Designing an antibody against a PadR family transcriptional regulator

The surface this antibody covers on its target, a PadR family transcriptional regulator, is made of several helices and the loops beside them. It mixes aromatic side chains, charged groups and exposed backbone.

Target sequence: MDDLTGLQRDLLFAVAGQDDPHYLAIKQDLQAYYEKAIYNGHDREFRTRRLFPNLDTLIEKELVERERRGQDMDRYHVTDEGYRVIDERHAWERERVDR

Starting antibody variable domains: VH: DVQLQESGPSLVKPSQTLSLTCSVTGDSITYSKWSWIRKFPGNRLEYMGYVYFYGYTNYNPSLKSRISITRDTSKNQYYLDLNSVTTEDTATYYCANLKSGYWGQGTLVTVSA VL: DIVLTQSPATLSVTPGNSVSLSCRASQSISDSLHWYQQKSHESPRLLIKAASTRLSGIPSRFSGSGSGTDFTLSINSVETEDFGMYFCQQYWGAIYTFGGGTKLEIK

Structure prediction before any mutation:
Amino acid sequence: MDDLTGLQRDLLFAVAGQDDPHYLAIKQDLQAYYEKAIYNGHDREFRTRRLFPNLDTLIEKELVERERRGQDMDRYHVTDEGYRVIDERHAWERERVDR
Amino acid sequence: DVQLQESGPSLVKPSQTLSLTCSVTGDSITYSKWSWIRKFPGNRLEYMGYVYFYGYTNYNPSLKSRISITRDTSKNQYYLDLNSVTTEDTATYYCANLKSGYWGQGTLVTVSA
Amino acid sequence: DIVLTQSPATLSVTPGNSVSLSCRASQSISDSLHWYQQKSHESPRLLIKAASTRLSGIPSRFSGSGSGTDFTLSINSVETEDFGMYFCQQYWGAIYTFGGGTKLEIK
């Protein structure tokens, strides 16, 4: 699965395992992660402002499903294929990122 | 399904580091937020923080300079380090996963000279 | 920080009567609120998730309602096993918080 951007991959991880997977929770976690991990907070903050188009791409690729609740209250869930993608990437990165 | 168990010392001296381990069975810690919470004498609960994807953490601001939460996904464990403890850090410490609603049994840690 | 204010701090009730416990959030948290029960020497037990969804195995006399800022846990016909502490907890914000608790005790 090499057609995901870095942001799309990180977004997929951030959707997986949310306690309440609404858009704002997902955005807040990614924004905070990028701000803590970065040399340039402005650049990372700019990336997270574009989360809806990237969520749409993940939905089009059937990696994420949208649970409709109306307006801004939709929830986002990783599909079985999405977890397969995460598992492949996580196995490769485990020794360097998640201790 | 999911079980969490805290382990570590029950007595820590002031100015030392309190270190606890949470061992998790029944689910992988990779995909969810995994939390530490403590309960003070008098039944007040304080959310301490969580570890999440890529080892990303978020901490209660009142603890931010003293707290570290880390994880080891190969052991399916995550850890709490609380530096420079005082007697005011005496509490029952819990590990928990809010997605599943499961908490460990809790471990009382007393900070005393 | 999102502050959760629980009231009353203590609620005395005769078994068989019904009660309501209040949790008020300092800002809207949608339905991102859990209710826990904690008895002496036990870990918190999740009763209600997402403001109103009762977990499997929780007696039907427990129900939750509310969204936004005002939330209620109701116990219809309190039983002796229900006495203990009740906490609300929000998971809307970046850092989660708990209410101060309501002690449910025998009258």
């Amino acid at each position: 699965m090499d057609d995901l951007t870095g942001l799309q991959r990180d977004l997929l991880f951030a959707v997986a395992g949310q306690d309440d997977p609404h858009y704002l929770a997902i955005k807040q976690d990614l924004q905070a992660y990028y701000e803590k991990a970065i040399y340039n907070g402005h650049d990372r903050e700019f990336r997270t402002r574009r989360l809806f188009p990237n969520l749409d791409t993940l939905i089009e690729k059937e990696l994420v499903e949208r649970e409709r609740r109306g307006q801004d209250m939709d929830r986002y869930h990783v599909t079985d294929e999405g977890y397969r993608v995460i598992d492949e990437r996580h196995a490769w990165e485990r020794e360097r990122v998640d201790r | 399904d999911v079980q969490l168990q805290e382990s570590g010392p029950s007595l820590v001296k002031p100015s030392q580091t309190l270190s606890l381990t949470c061992s998790v069975t029944g689910d992988s810690i990779t995909y969810s937020k995994w939390s530490w919470i403590r309960k003070f004498p008098g039944n007040r609960l304080e959310y301490m923080g969580y570890v999440y994807f890529y080892g990303y953490t978020n901490y209660n601001p009142s603890l931010k300079s003293r707290i570290s939460i880390t994880r080891d996904t190969s052991k399916n464990q995550y850890y709490l380090d609380l530096n420079s403890v005082t007697t005011e850090d005496t509490a029952t410490y819990y590990c928990a996963n809010l997605k599943s609603g499961y908490w460990g049994q809790g471990t009382l840690v007393t900070v005393s000279a | 920080d999102i502050v959760l204010t629980q009231s009353p701090a203590t609620l005395s009730v005769t078994p068989g009567n019904s009660v309501s416990l209040s949790c008020r959030a300092s800002q809207s948290i949608s339905d991102s609120l859990h209710w826990y029960q904690q008895k002496s020497h036990e870990s918190p037990r999740l009763l209600i998730k997402a403001a109103s969804t009762r977990l499997s195995g929780i007696p039907s006399r427990f129900s939750g309602s509310g969204s936004g800022t005002d939330f209620t846990l109701s116990i219809n016909s309190v039983e002796t096993e229900d006495f203990g502490m009740y906490f609300c907890q929000q998971y809307w914000g970046a850092i989660y918080t708990f209410g101060g608790g309501t002690k449910l005790e025998i009258k």

All structures and binding outcomes here come from computation, not experiment. The prefixes H: and L: mark the antibody's heavy and light chains, numbered sequentially along each, and unprefixed residues belong to the target. Each round modifies the current lead, and its substitutions carry forward only if predicted binding improves.

Q: Is the variant with asparagine in place of H:Tyr56 and arginine in place of H:Lys99 an improvement over the starting design?

A: Yes, a predicted improvement, and it becomes the current lead. H:Asn56 gives up the tyrosine's contact with Ala32, stays against Tyr33 and hydrogen-bonds to the Asp29 backbone. H:Arg99 keeps a backbone bond to Asp19 and adds a bond to the Ala16 backbone. Either new bond may help.

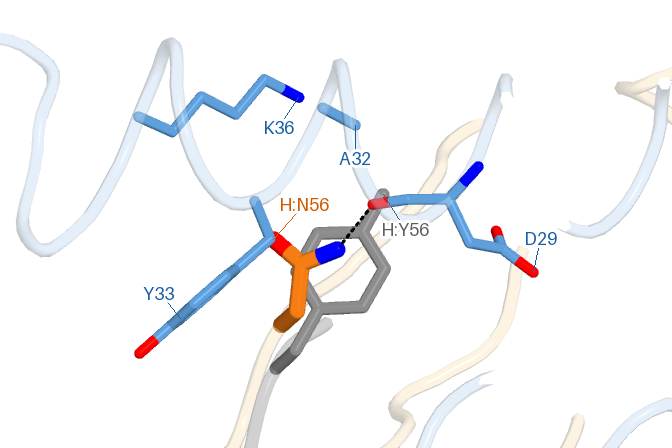
Asparagine in place of H:Tyr56 near Asp29, Ala32 and Tyr33, with the old side chain gray, the new one orange and target residues blue. These views use one predicted model apiece and draw its polar contacts as dashes; the description keeps to bonds found in a majority of the models.

Q: Should I expect phenylalanine in place of both H:Tyr31 and H:Tyr52 to boost binding?

A: No, expect little change. H:Phe31 still rests on Phe13, Ile86 and His90, and H:Phe52 on Ala14, Gly17 and Asp29. Position H:52 loses its hydrogen bonds to the target backbone, suggesting that its packing matters more than its hydroxyl.

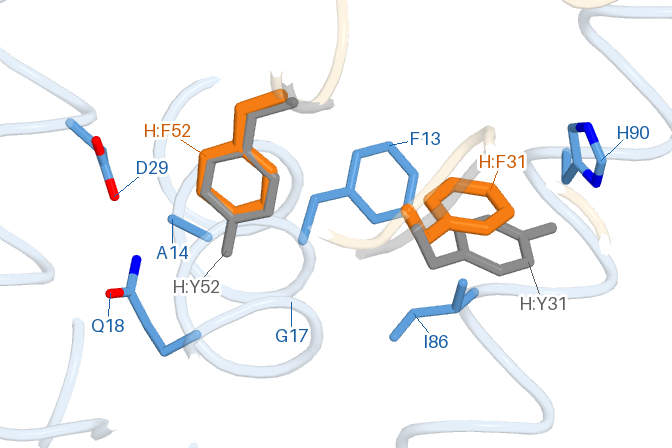
Phenylalanine in place of H:Tyr31 and H:Tyr52, with Phe13, Gly17, Asp29 and His90.

Q: Would you keep or drop glutamine in place of H:Tyr54 with isoleucine in place of L:Ser32?

A: Drop it; predicted binding suffers badly. H:Gln54 contacts Tyr33 but loses the tyrosine's bond to Asp10 and its packing against Phe13. L:Ile32 touches His22 but has no hydroxyl to bond with Asp20. Either loss could be responsible.

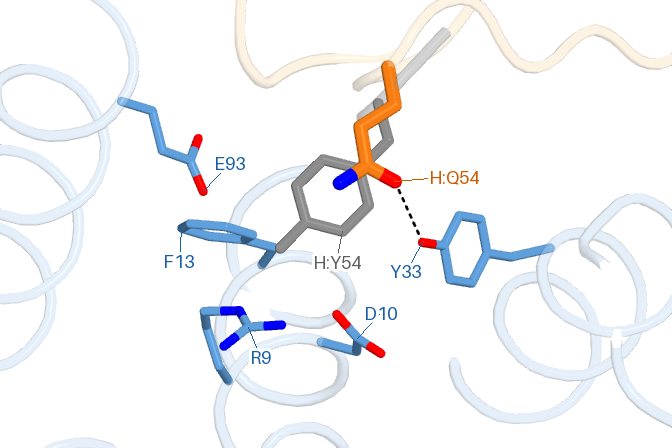
Glutamine in place of H:Tyr54, with Asp10, Phe13 and Tyr33.

Q: Could phenylalanine in place of H:Tyr54 and alanine in place of L:Trp92 give a tighter hold?

A: No, the predicted hold is far looser, and no reliable bound structure emerges. The substitutions remove the hydroxyl available to Asp10 and the large ring covering His22 and Met73, both plausible costs.

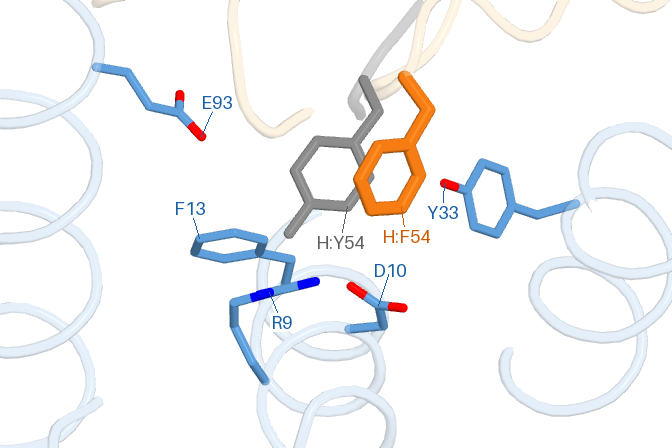
Phenylalanine in place of H:Tyr54, with Asp10, Phe13 and Tyr33.

Q: Is glutamine in place of H:Asn56 with serine in place of L:Tyr96 an improvement over the current lead?

A: No, it is a large predicted step backward, with the antibody's placement uncertain. Serine is probably too short to replace the tyrosine's bonding and packing at Asp19, while the longer glutamine may miss the Asp29 backbone.

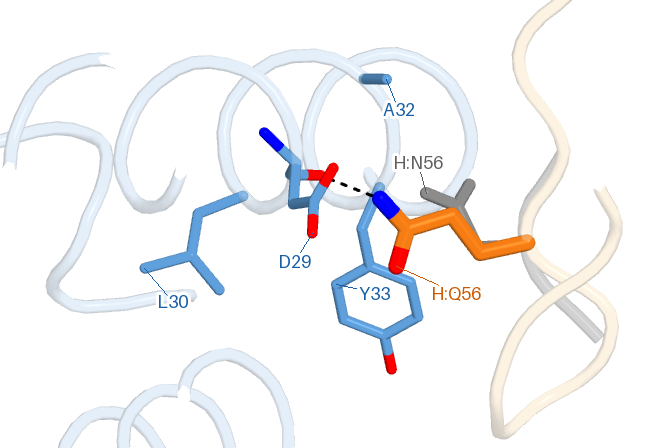
Glutamine in place of H:Asn56, with Asp29 and Tyr33.

Q: Should I expect a boost from tryptophan in place of H:Tyr52 and alanine in place of L:Ser32?

A: No, expect a steep decline. H:Trp52 retains only packing against Ala14, perhaps being too bulky to settle beside Gly17 and Asp29. L:Ala32 loses the bond to Asp20, although L:Tyr91 picks one up.

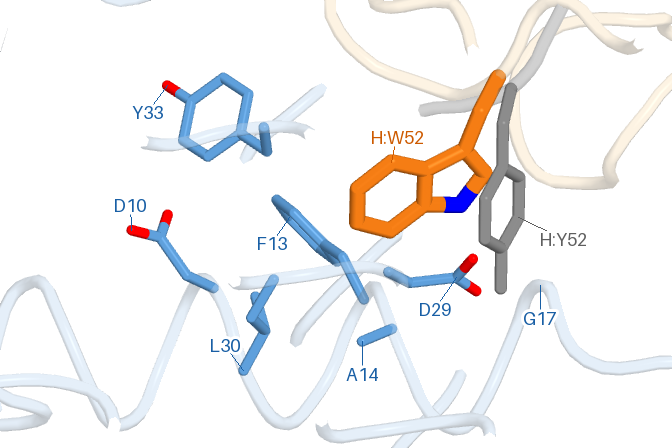
Tryptophan in place of H:Tyr52, with Ala14, Gly17 and Asp29.

Q: Would you keep or drop asparagine in place of both H:Lys33 and H:Tyr50?

A: Drop it; computed binding is far weaker. Asp29 loses both its salt bridge to the lysine and its hydrogen bond to the tyrosine. H:Asn33 turns to Asp19, and H:Asn50 finds no lasting partner. These short, neutral side chains seem unable to reach Asp29.

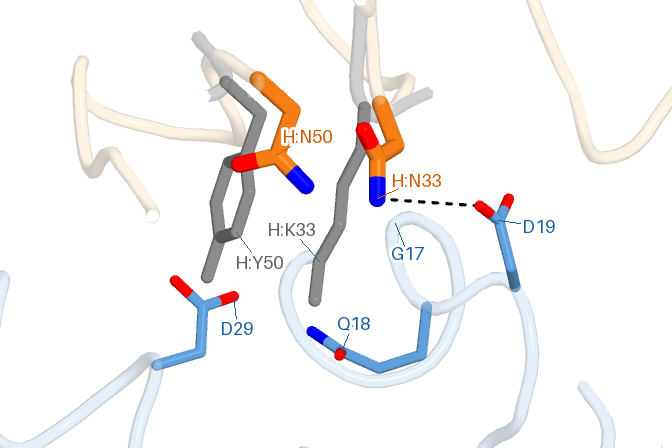
Asparagine in place of H:Lys33 and H:Tyr50, with Gln18, Asp19 and Asp29.

Q: Could lysine in place of H:Phe53 and proline in place of L:Tyr91 tighten the hold?

A: No, the modelled hold stays similar, though the antibody shifts. H:Lys53 trades packing against Phe13 and Ala14 for a salt bridge to Asp29, possibly compensating as H:Lys33 and H:Tyr50 let go of that residue. L:Pro91 keeps contact with Asp20 but not Asp19.

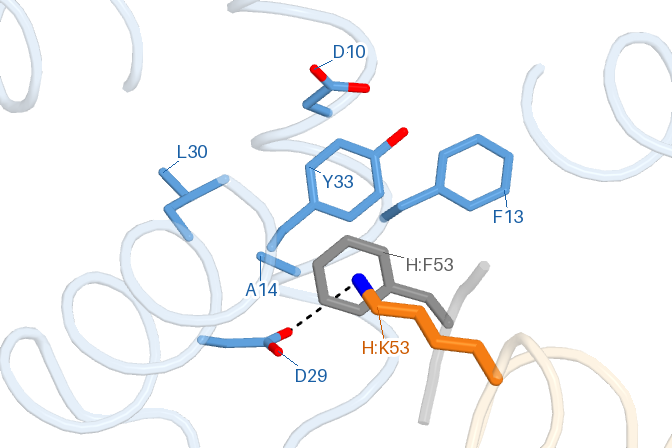
Lysine in place of H:Phe53, with Phe13, Ala14 and Asp29.

Q: Is serine in place of H:Tyr31 with glutamate in place of H:Arg99 an improvement?

A: No, the prediction is a long step backward, without a dependable bound arrangement. Serine removes the ring lying on Phe13, Ile86 and His90, and glutamate would bring negative charge near Asp19, which may repel it.

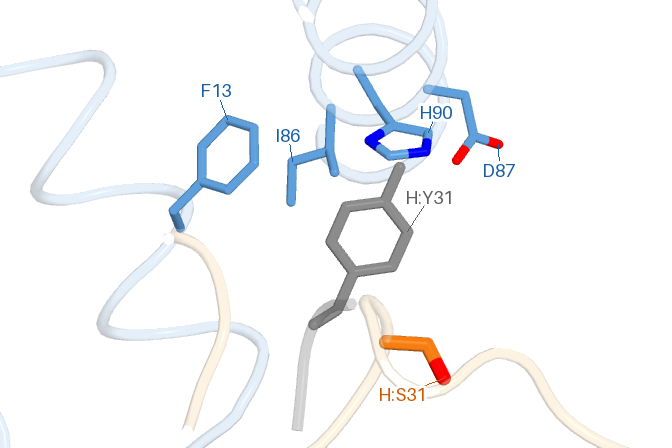
Serine in place of H:Tyr31, overlaid on the earlier design's pose beside Phe13, Ile86 and His90.

Q: Should I expect tyrosine in place of H:Phe53 and lysine in place of H:Arg99 to boost binding?

A: No, expect a decline. H:Tyr53 keeps Phe13 but exchanges Ala14 for His90. H:Lys99 only grazes the stretch where arginine bonds to Ala16 and Asp19, so positive charge alone may be insufficient there.

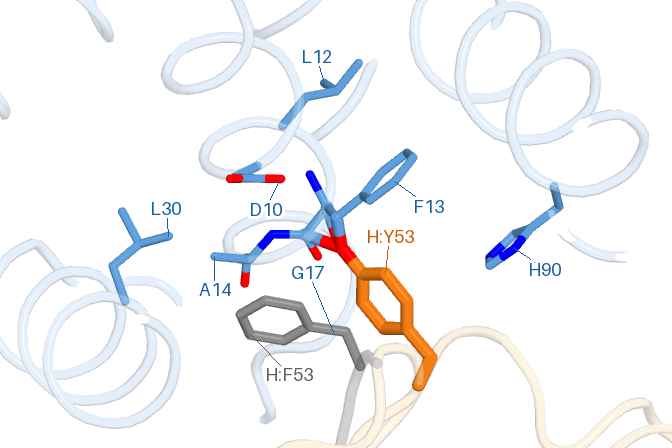
Tyrosine in place of H:Phe53, with Phe13, Ala14 and His90.

Q: Would you keep or drop glutamate in place of L:Ser30 with phenylalanine in place of L:Trp92?

A: Keep it; predicted binding improves, making this the current lead. Where serine hydrogen-bonds to Arg75, L:Glu30 forms a salt bridge, taking over from L:Asp31. It also bonds to the Met73 backbone, despite lying against the similarly charged Asp72. L:Phe92 preserves the contacts with His22 and Met73. The new contacts center on the glutamate, but either substitution could contribute.

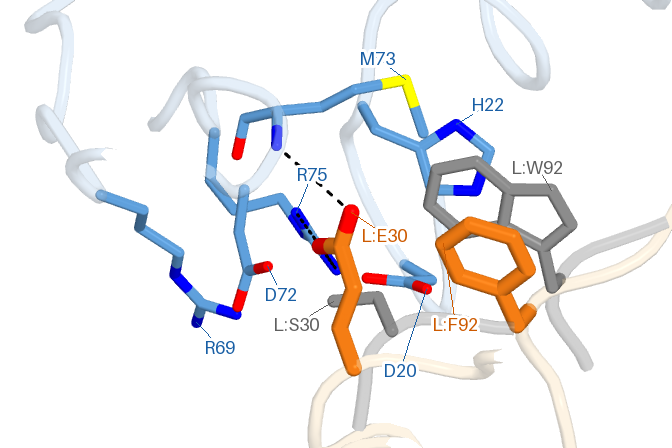
Glutamate in place of L:Ser30 and phenylalanine in place of L:Trp92, with His22, Asp72, Met73 and Arg75.

Q: Could valine in place of H:Ser28 and phenylalanine in place of L:Tyr91 give a tighter hold?

A: No, a far looser hold is predicted, with no trustworthy placement. The contacts do not explain this: H:Ser28 has no steady target partner, and phenylalanine retains the ring that lies against Asp19 and Asp20.

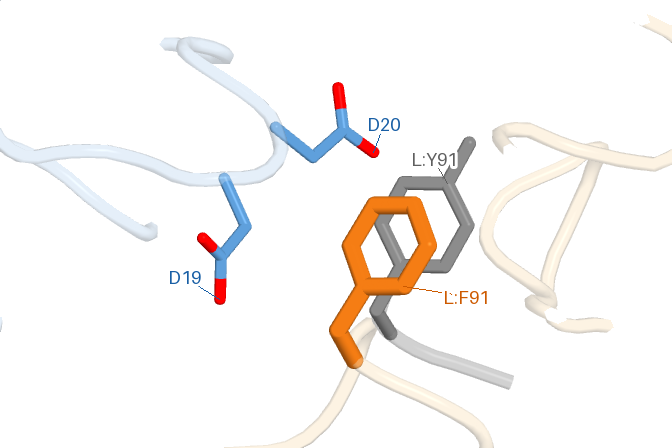
Phenylalanine in place of L:Tyr91, with Asp19 and Asp20.

Q: Is glycine in place of L:Ser32 with isoleucine in place of L:Phe92 an improvement over the current lead?

A: No, it is a major step backward in predicted binding. Glycine forfeits the serine's bonds to Asp20 and Arg75. L:Ile92 touches His22 and Leu24, but loses Met73 and its backbone bond to His22. The antibody shifts, perhaps because these light-chain anchors weaken together.

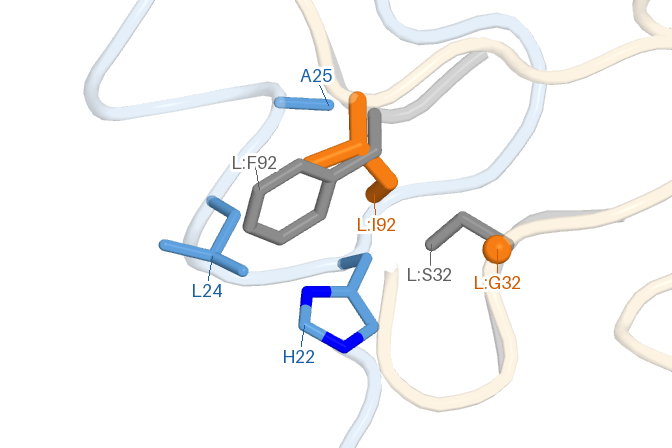
Glycine in place of L:Ser32 and isoleucine in place of L:Phe92 near His22 and Leu24, with the old binder overlaid on the new pose.

Q: Should I expect a boost from leucine in place of H:Tyr31 and isoleucine in place of H:Leu98?

A: Yes, a boost is predicted, and this becomes the current lead. H:Leu31 covers Phe13, Ile86 and His90 just as tyrosine does, so that patch apparently needs no aromatic partner. H:Ile98 rests against Asp19, which the leucine only brushes. A closer fit at either site could explain the gain.

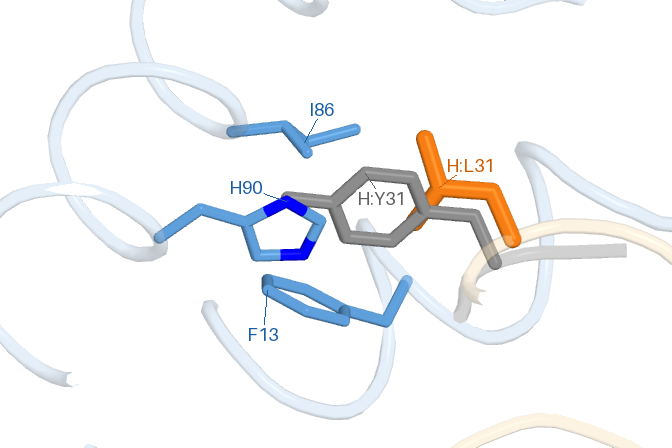
Leucine in place of H:Tyr31, with Phe13, Ile86 and His90.

Q: Would you keep or drop isoleucine in place of H:Tyr52 with tyrosine in place of H:Phe53?

A: Drop it; modelled binding suffers. The short, branched H:Ile52 loses both the tyrosine's packing and its bonds to the target backbone. H:Tyr53 leaves Phe13, Ala14 and Tyr33 for His90, and H:Tyr54 loses its Asp10 bond, suggesting that the whole loop sits less well.

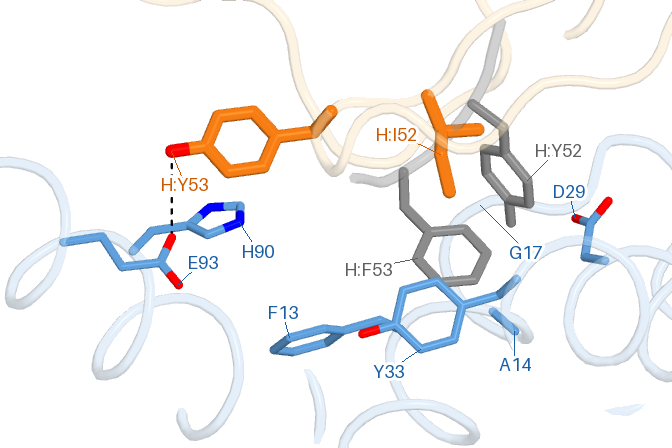
Isoleucine in place of H:Tyr52 and tyrosine in place of H:Phe53, with Phe13, Ala14, Tyr33 and His90.

Q: Could glutamine in place of H:Ser32 and alanine in place of H:Phe53 tighten the hold?

A: No, expect a looser hold. H:Gln32, like the serine, only skims Gly17. H:Ala53 no longer reaches Phe13, Ala14 or Tyr33, and leaving that hydrophobic patch less covered is a plausible cost.

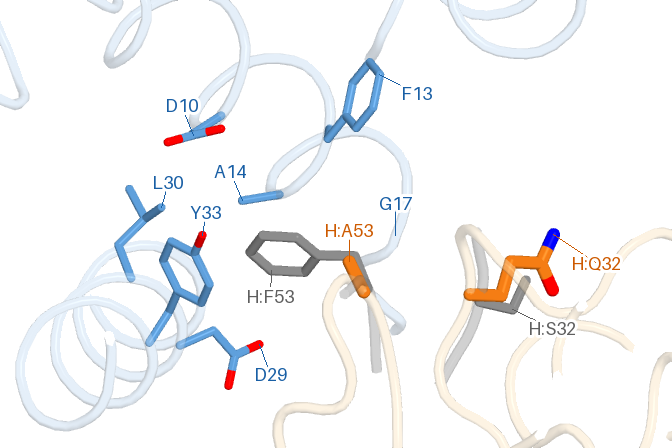
Glutamine in place of H:Ser32 and alanine in place of H:Phe53, with Phe13, Ala14, Gly17 and Tyr33.

Q: Is histidine in place of H:Lys33 with arginine in place of H:Phe53 an improvement?

A: No, it is a large computed step backward, and the bound position is unclear. Histidine, shorter and mostly neutral, is unlikely to preserve the Asp29 salt bridge, while arginine replaces a well-packed ring with a flexible, charged side chain.

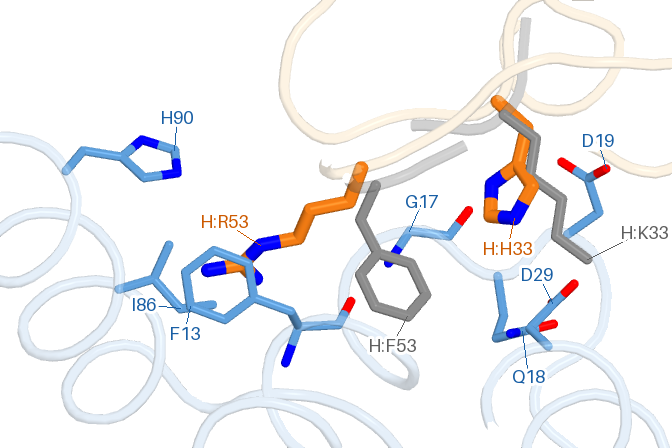
Histidine in place of H:Lys33 and arginine in place of H:Phe53, overlaid on the earlier design's pose beside Phe13, Gln18 and Asp29.

Q: Should I expect methionine in place of H:Tyr52 and leucine in place of L:Ala94 to boost binding?

A: No, expect about the same, so the current lead stands. H:Met52 loses Ala14 and the hydrogen bonds but stays against Gly17 and Asp29. L:Leu94 reaches Gln28 better than alanine does, possibly offsetting a loss.

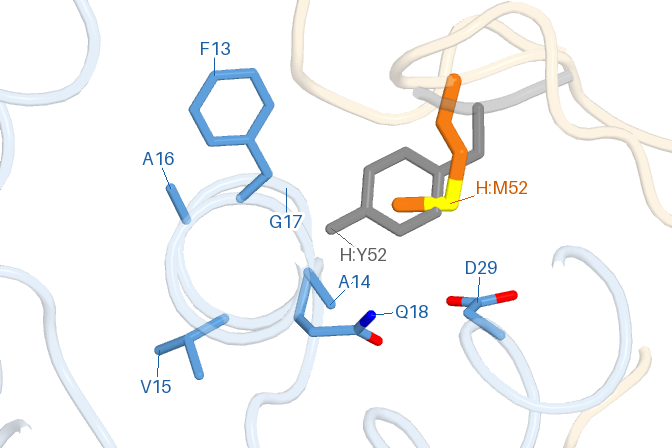
Methionine in place of H:Tyr52, with Ala14, Gly17 and Asp29.

The best design overall carries H:Leu31, H:Asn56, H:Ile98, H:Arg99, L:Glu30 and L:Phe92. It is predicted to bind far better than the start, with a confidently modelled interface.

Final sequence: VH: DVQLQESGPSLVKPSQTLSLTCSVTGDSITLSKWSWIRKFPGNRLEYMGYVYFYGNTNYNPSLKSRISITRDTSKNQYYLDLNSVTTEDTATYYCANIRSGYWGQGTLVTVSA VL: DIVLTQSPATLSVTPGNSVSLSCRASQSIEDSLHWYQQKSHESPRLLIKAASTRLSGIPSRFSGSGSGTDFTLSINSVETEDFGMYFCQQYFGAIYTFGGGTKLEIK

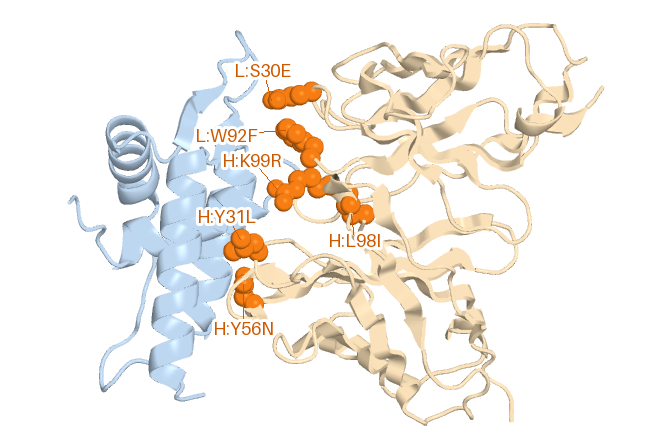
The final complex, with the target pale blue, the binder pale orange and side chains that differ from the start as orange spheres.

Because the substitutions come in pairs, the preferences of single positions are inferences. Over the helices, the predictions favor hydrophobic cover: leucine or an aromatic ring at H:31, phenylalanine at H:53, and tyrosine at H:54, which also bonds to Asp10. Position H:52 appears to need packing against Gly17 and Asp29, which tyrosine, phenylalanine and methionine all supply.

Around the charged residues, they favor matched polar partners: H:Lys33 and H:Tyr50 for Asp29, H:Arg99 and L:Tyr96 at the Asp19 loop, L:Ser32 for Asp20, and L:Glu30 for Arg75. H:Ile98 adds packing against Asp19, and an aromatic ring at L:92 covers His22 and Met73. The predictions argue against shrinking the rings at H:53, H:54 and L:92 to small side chains, removing the L:Ser32 hydroxyl, placing an acid beside Asp19, or leaving Asp29 without a positive partner.